The target is a response regulator transcription factor from Chitinophagaceae.

Target sequence: MKKVMIIEDDEAILDALSIIFTRAGYETSGFINGNFLLEGEFDIPDLFVIDKLLLGVDGLDICKYLKGLPATQHLPIIILSATPYLQEQVKRAGADGYLEKPFSNNNLLQLAEDLLNGTNRPLH

Starting antibody Fv, with the heavy chain (HC) and light chain (LC) each numbered sequentially: VH: EVKLEESGGGLVQPGRSMKLSCVASGFLFEFHKMNWVRQSPEKGLEWIAQIKSKYQNLETYYSDSVKGRFTISRDDSKSSVYLQMKNLRSEDMGIYYCTWKVGNYGNWGQGTSVTVSS VL: DVVMTQTPLSLPVSLGDQASISCRSSQSLLKSNGRNSLHWYLQKPGQSPKLLIHRASERASGVPDRFSGSGSGTDFTLKISRVEAEDLGVYFCSQTLNNPQTFGGGTKLELK

Backbone model:
């Protein structure tokens, strides 16, 4: 069973994302911010799904951090954003996937599956 | 490979000042809190100071034994952490290490020796 | 301050022996998330300490599986299943739950 860590400060959106991935057969863990990651004390998932706009440490900075950490640098990271036209910034942060809100559940799950199976797709 | 290289130690008279430096490499320094720890025969290993990352507002913490006399600082552009030590006492004598730990990764430098003697 | 008490202070062994080192804290190190903020280090002669065990039981990167950590709350143990020459040195436990961070006094693992 693949593990997904979801970081989203809106609790309703976090719950919805958790349900989406749980119904798709993932073991999920959800957090309202990423500050704990900077302490280095967390269970390593197979995939990160991170909202760009977060209280505390920003989602793109979390991405840079995880890509610079030996334990997580090879793991796929999807950035979610309500702000359009961030694809260049997201790519520079090292993210493997990017979805603008709103997105369909199927698009999110397909991107996650593609990244976990090693299929590279261009960022949109 | 993570490396931490301390410098600036040496012989100093009581009441004088000294500044230690530590240059880090092999990790994204700006994201990580850094510590100073000293080792002496009398007290063993003793945590001295911590500075948090800029994402944690560069907050600083000190042991009671050095509070008010020592100042920890960092320069992320140089991947460096510093310890300014003022009004040194004989009990400050020891080997000073800069340290980094995240999850099950952790490194100490080789240390820099501080001798306080008249 | 949280006091960390290690026993024994000296542990003479023969190569191939099983070794066990105890660390006791004056306060519980168990966090609300079920993790213990207790770490183990080895300082070999002439070297700085190196991380062996993270959060009571998780081996640091590159640490062989003959090292294991156990315990929770206030009582913790480091075990070495078959001591090798490279394992000789001083072992320290450390807590990071409460400020200030504190260390045990050390346990010297040495040849008989």

Nothing here was measured; every structure and outcome is a prediction.

## Variant 1

With HC Phe31→Met/Tyr55→Phe, predicted engagement with the target faded sharply. In the parent sequence, HC Phe31 lay against target Asp61, Lys64 and Tyr65, and HC Tyr55 against target Leu38, Val57 and Asp61. The variant could not be placed reliably. Losing a ring or a hydroxyl may have spoiled the fit, but neither change was tested alone.

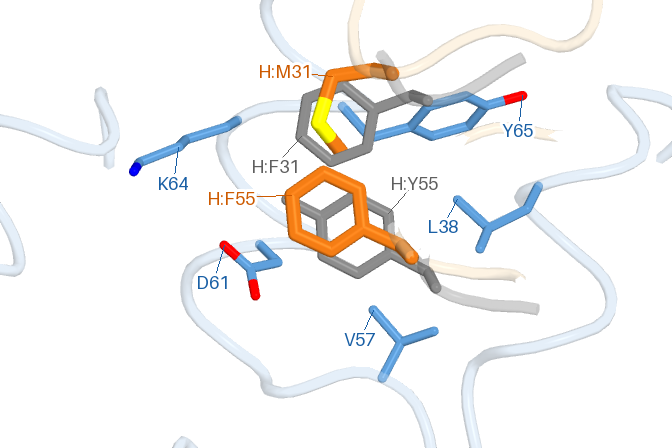
HC Phe31→Met/Tyr55→Phe, with old side chains in gray, new ones in orange, and target Leu38, Val57, Asp61, Lys64 and Tyr65 in blue. Throughout, dashed lines are the polar contacts of just the one model drawn; the text goes by what most predictions agree on, which may be fewer bonds.

## Variant 2

HC Lys33→Glu/Lys52→Ser with LC Arg35→Gly was a predicted regression from the parent sequence. Both HC lysines had formed salt bridges with target Glu39, and LC Arg35 with target Asp43. No dependable binding mode emerged, plausibly because these positive charges were gone and HC Glu33 would repel target Glu39.

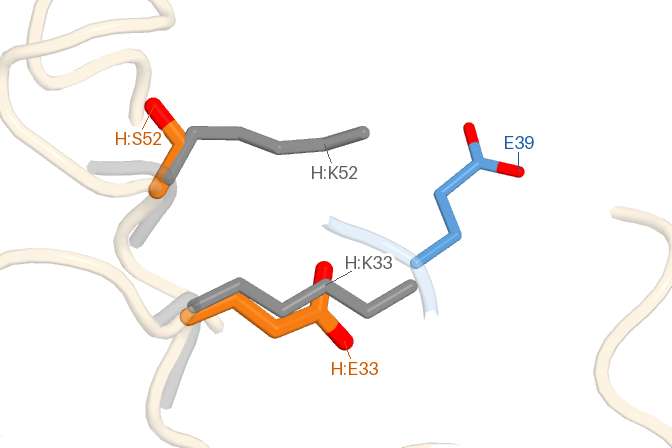
HC Lys33→Glu/Lys52→Ser beside target Glu39.

## Variant 3

With HC Val102→Gly/Gly103→Val, the antibody was predicted to bind less tightly. HC Val102 had rested on target Gly40 and Leu69, while HC Gly103 shared a backbone hydrogen bond with target Gly40. The swap left the complex uncertain, suggesting that a valine one position along could not do the same job. The starting sequence remained the parent.

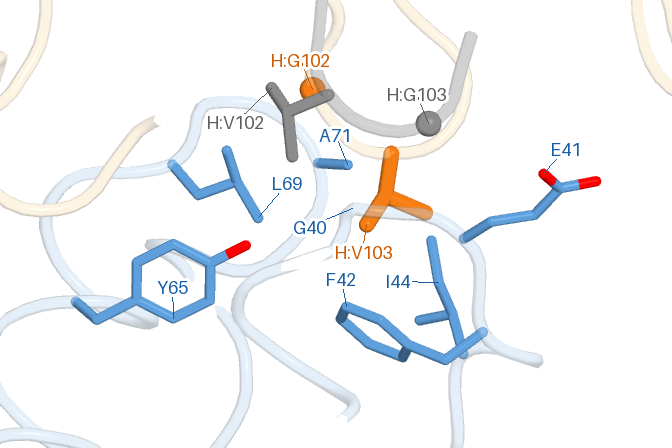
HC Val102→Gly/Gly103→Val near target Gly40, Phe42, Ile44 and Leu69.

## Variant 4

For HC Lys101→Arg/Gly106→Ser, the computed binding outlook was positive, and this became the parent sequence. Neither original residue had held a steady contact; now HC Arg101 grazed target Glu41, while HC Ser106 still had no lasting partner. HC Tyr55 gained a hydrogen bond to target Asp61, but the HC Lys52 salt bridge, the HC Gly103 hydrogen bond and the contact of HC Tyr105 with target Ala71 disappeared. These mixed shifts did not explain the gain.

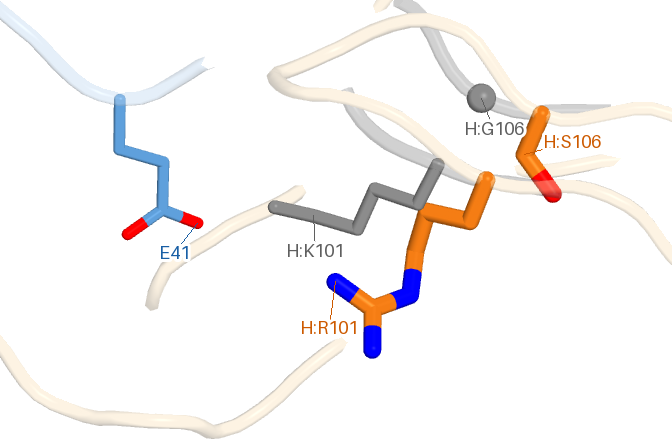
HC Lys101→Arg/Gly106→Ser with target Glu41.

## Variant 5

After HC Val102→Tyr and LC His54→Arg, modelled binding moved steeply downward. HC Val102 had sat against target Leu69, and LC His54, a framework residue, had only brushed target Glu41. The variant had no convincing placement. Tyrosine may have been too bulky for the valine's space, although the arginine could also have contributed.

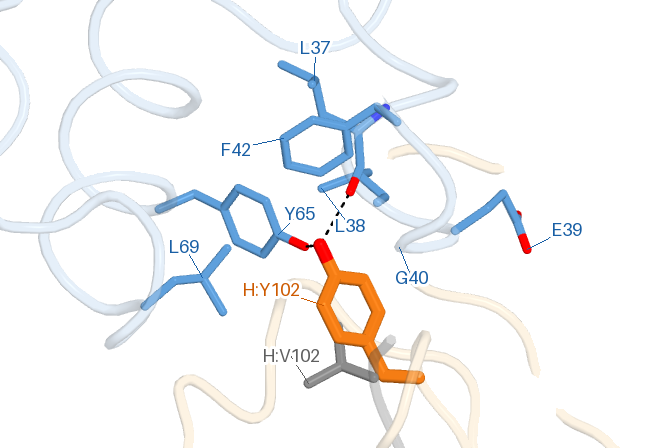
HC Val102→Tyr among target Leu38, Gly40, Phe42, Tyr65 and Leu69.

## Variant 6

The antibody carrying HC Lys33→Arg/Tyr105→Asp greatly underperformed the parent sequence in predicted binding. HC Lys33 had paired with target Glu39, and HC Tyr105 had leaned on target Pro70; the new contacts could not be established. Arginine kept the charge but altered its geometry, while aspartate put an acid in place of a ring near an already acidic surface. Either could have hurt.

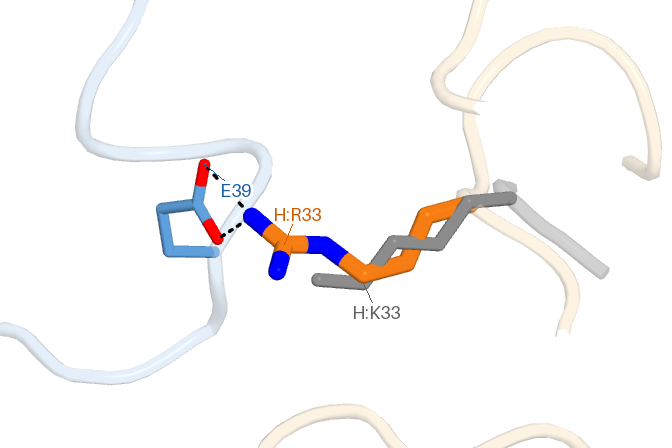
HC Lys33→Arg beside target Glu39.

## Variant 7

With LC Arg35→Lys/Pro100→Lys, predicted engagement intensified, and both changes were kept. Neither lysine contacted the target steadily, so the bridge from LC position 35 to target Asp43 was lost, while the former proline had had no stable contact to lose. HC Lys52, however, regained its bridge to target Glu39. The benefit may have been indirect, or come from extra positive charge complementing an acidic site.

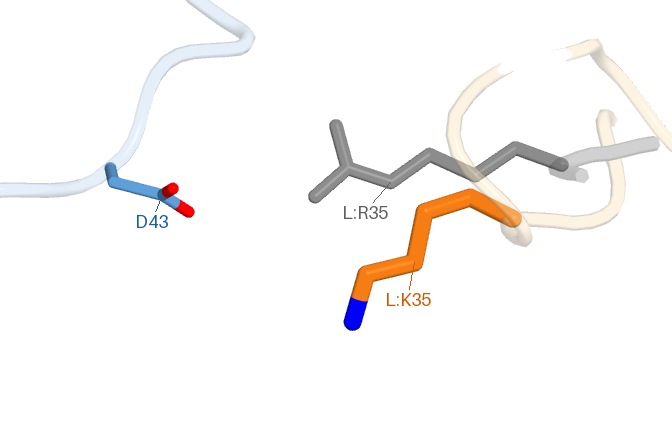
LC Arg35→Lys with target Asp43.

## Variant 8

HC Gly103→Leu was a large predicted improvement and entered the parent sequence. The glycine had only skimmed target Glu39 and Gly40. Leucine nestled against target Gly40, Glu41, Phe42 and Ile44 and restored the backbone hydrogen bond to Gly40. HC Lys33 also gained a hydrogen bond to the backbone of target Glu39.

As the only change, the leucine earned the credit. It probably filled a partly hydrophobic space that glycine had left empty, steadying CDR-H3 against the target loop.

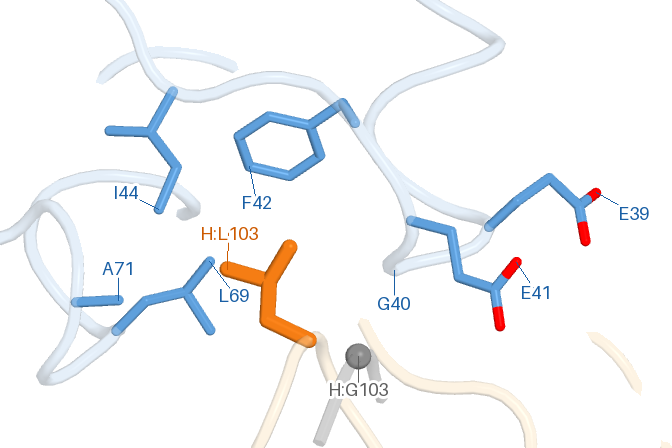
HC Gly103→Leu with target Glu39, Gly40, Glu41, Phe42 and Ile44.

## Variant 9

With HC Val102→Ala and LC Arg55→Phe, the antibody was expected to bind far less tightly. Alanine scarcely reached target Gly40 and Leu69, where valine had fitted, and HC Lys33 lost its hydrogen bond to the target backbone. LC Phe55 settled on target Glu41, whereas arginine had lightly touched target Glu41 through Asp43.

New salt bridges, from LC Lys31 to target Glu41 and LC Lys35 to target Asp43, did not compensate. Poorer packing at HC position 102 was a plausible cause, as was removing a positive charge near target acids.

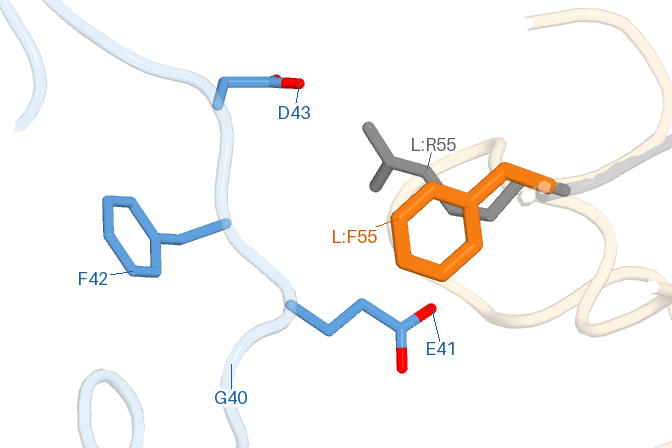
LC Arg55→Phe near target Gly40, Glu41, Phe42 and Asp43.

## Variant 10

For HC Phe31→Leu/Lys52→Gln/Leu103→Gln, the computed outlook was strongly negative. The changes removed the ring against target Tyr65, a charge paired with target Glu39, and the hydrophobic side chain beside target Phe42 and Ile44. No trustworthy complex resulted, and the blame could not be divided among them.

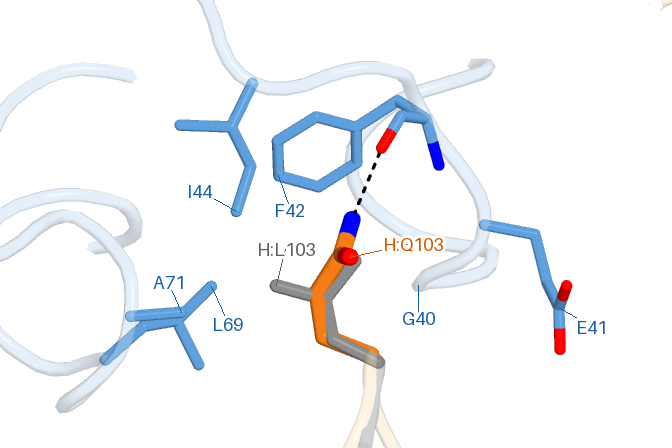
HC Leu103→Gln near target Gly40, Glu41, Phe42 and Ile44.

## Variant 11

After HC His32→Lys, modelled binding moved downward. Histidine had lain against target Tyr65, whereas lysine made only glancing contact with target Leu69. LC His54 gained packing and a hydrogen bond with target Glu41, but that was not enough. A compact ring seemed to suit the target tyrosine better than a flexible, charged chain.

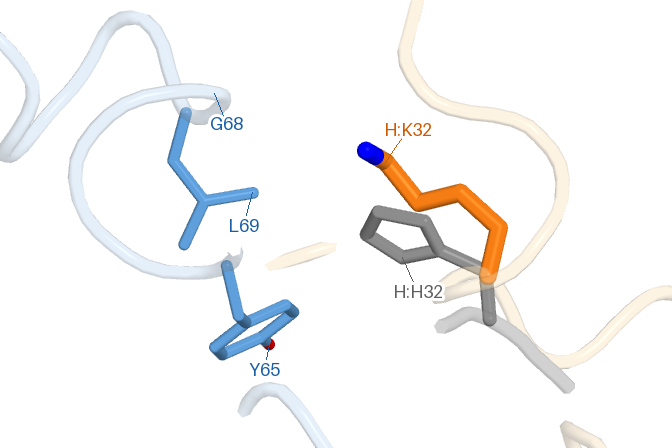
HC His32→Lys with target Tyr65, Gly68 and Leu69.

## Variant 12

The antibody carrying HC Gln56→Leu and LC Arg55→Asn/Thr96→Tyr outperformed the parent sequence in predicted binding and replaced it. HC Gln56 had touched target Leu38 and hydrogen-bonded to Glu39; leucine traded that bond for broader packing across target Asn35, Leu38 and Glu39.

LC Asn55 kept only a faint contact with target Glu41, and LC Tyr96 lost the threonine's faint contact there. Elsewhere, HC Lys52 added packing against target Glu39, and LC Lys31 bridged to target Glu41. The leucine offered an attractive explanation, but its effect was not isolated.

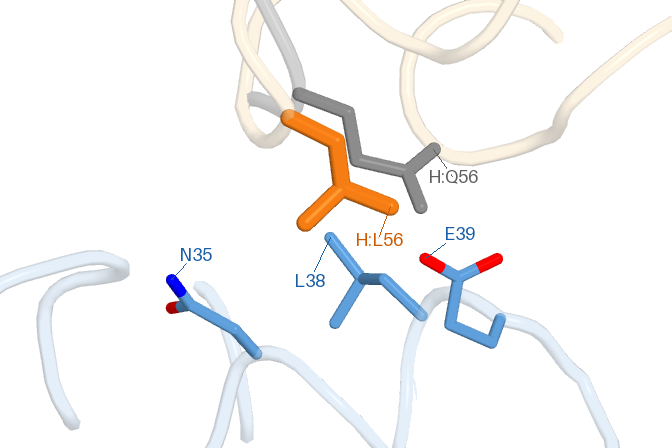
HC Gln56→Leu beside target Asn35, Leu38 and Glu39.

## Variant 13

With HC His32→Gln/Leu56→Gln, predicted engagement faded. HC Gln32 only grazed target Tyr65 and Leu69, giving up the histidine's packing. HC Gln56 hydrogen-bonded to target Glu39 and the Leu38 backbone but no longer covered Asn35. HC Leu103 gained contact with target Gly40, while HC Lys52 lost its packing against target Glu39. The added hydrogen bonds apparently could not offset the lost packing, though either change could have been responsible.

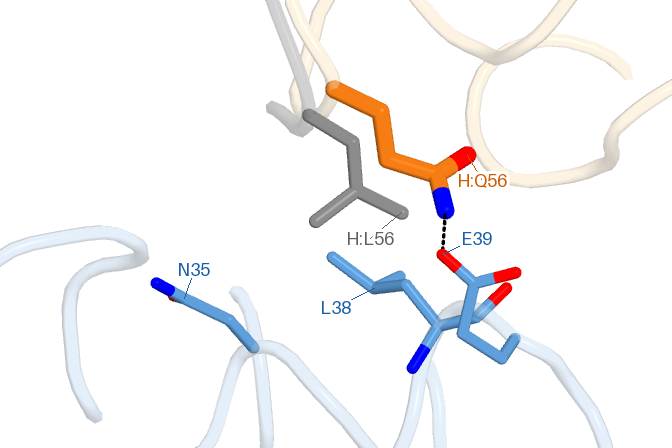
HC Leu56→Gln beside target Asn35, Leu38 and Glu39.

## Variant 14

HC Phe31→Trp was a large predicted regression. Tryptophan still met target Asp61 and Tyr65 but exchanged Lys64 for Leu38, and HC Tyr55 lost its contacts with target Val57 and Asp61. The larger ring probably crowded that tyrosine, so aromatic character alone was not sufficient.

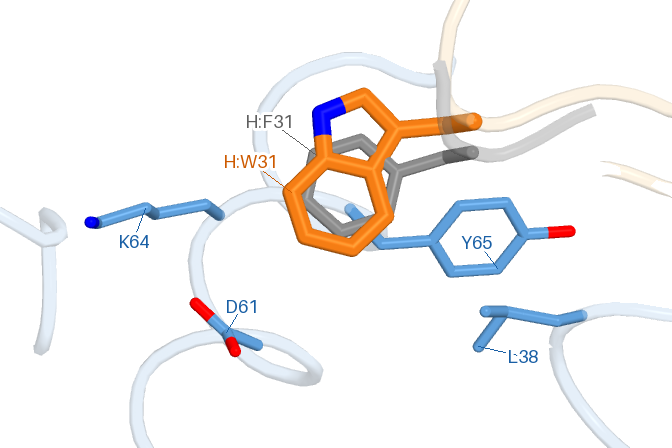
HC Phe31→Trp among target Leu38, Asp61, Lys64 and Tyr65.

## Variant 15

With HC Leu56→Val/Tyr105→Pro, the antibody was predicted to bind much less tightly. The shorter valine retained target Asn35 but lost Leu38 and Glu39. Proline made no lasting contact where tyrosine had covered target Pro70 and Ala71, and it may also have distorted CDR-H3. Both changes reduced packing, and neither was kept.

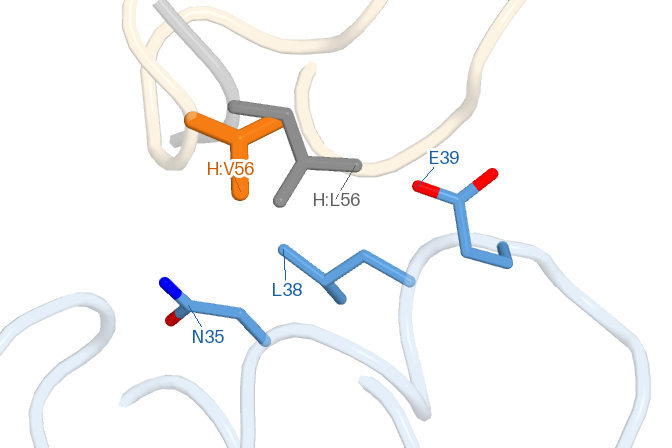
HC Leu56→Val beside target Asn35, Leu38 and Glu39.

## What the predictions favored

Variant 12 was the best overall, with a confidently modelled interface and far better predicted binding than the start. It carried HC Gln56→Leu/Lys101→Arg/Gly103→Leu/Gly106→Ser and LC Arg35→Lys/Arg55→Asn/Thr96→Tyr/Pro100→Lys.

Final sequence: VH: EVKLEESGGGLVQPGRSMKLSCVASGFLFEFHKMNWVRQSPEKGLEWIAQIKSKYLNLETYYSDSVKGRFTISRDDSKSSVYLQMKNLRSEDMGIYYCTWRVLNYSNWGQGTSVTVSS VL: DVVMTQTPLSLPVSLGDQASISCRSSQSLLKSNGKNSLHWYLQKPGQSPKLLIHNASERASGVPDRFSGSGSGTDFTLKISRVEAEDLGVYFCSQYLNNKQTFGGGTKLELK

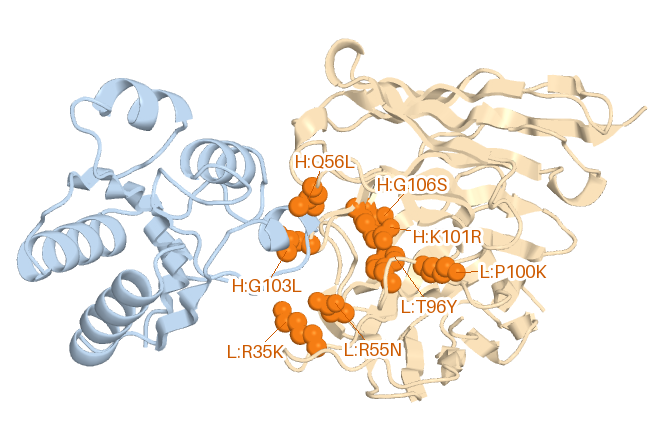
The whole final complex, with the target in pale blue, the binder in pale orange and side chains differing from the start as orange spheres.

The predictions favored a heavy-chain interface with closely fitted rings and hydrophobic side chains. Single changes gave the clearest support for HC Leu103 against target Phe42 and Ile44, with its backbone bonded to Gly40, and for HC Phe31 and His32 against the target helix at Tyr65. Combined changes suggested keeping medium-sized aliphatic residues at HC Val102 and Leu56, and aromatic ones at HC Tyr55 and Tyr105.

Along the acidic target loop, the favored design placed HC Lys33 and Lys52 at Glu39, LC Lys31 at Glu41, and a hydrogen bond from LC Asn33 at Asp43. The predictions argued against tryptophan at HC position 31 and lysine at 32, and more tentatively against resizing HC Val102, replacing HC Tyr105 or removing the lysines around target Glu39. Extra salt bridges or hydrogen bonds did not rescue variants that gave up packing at HC position 32 or 102.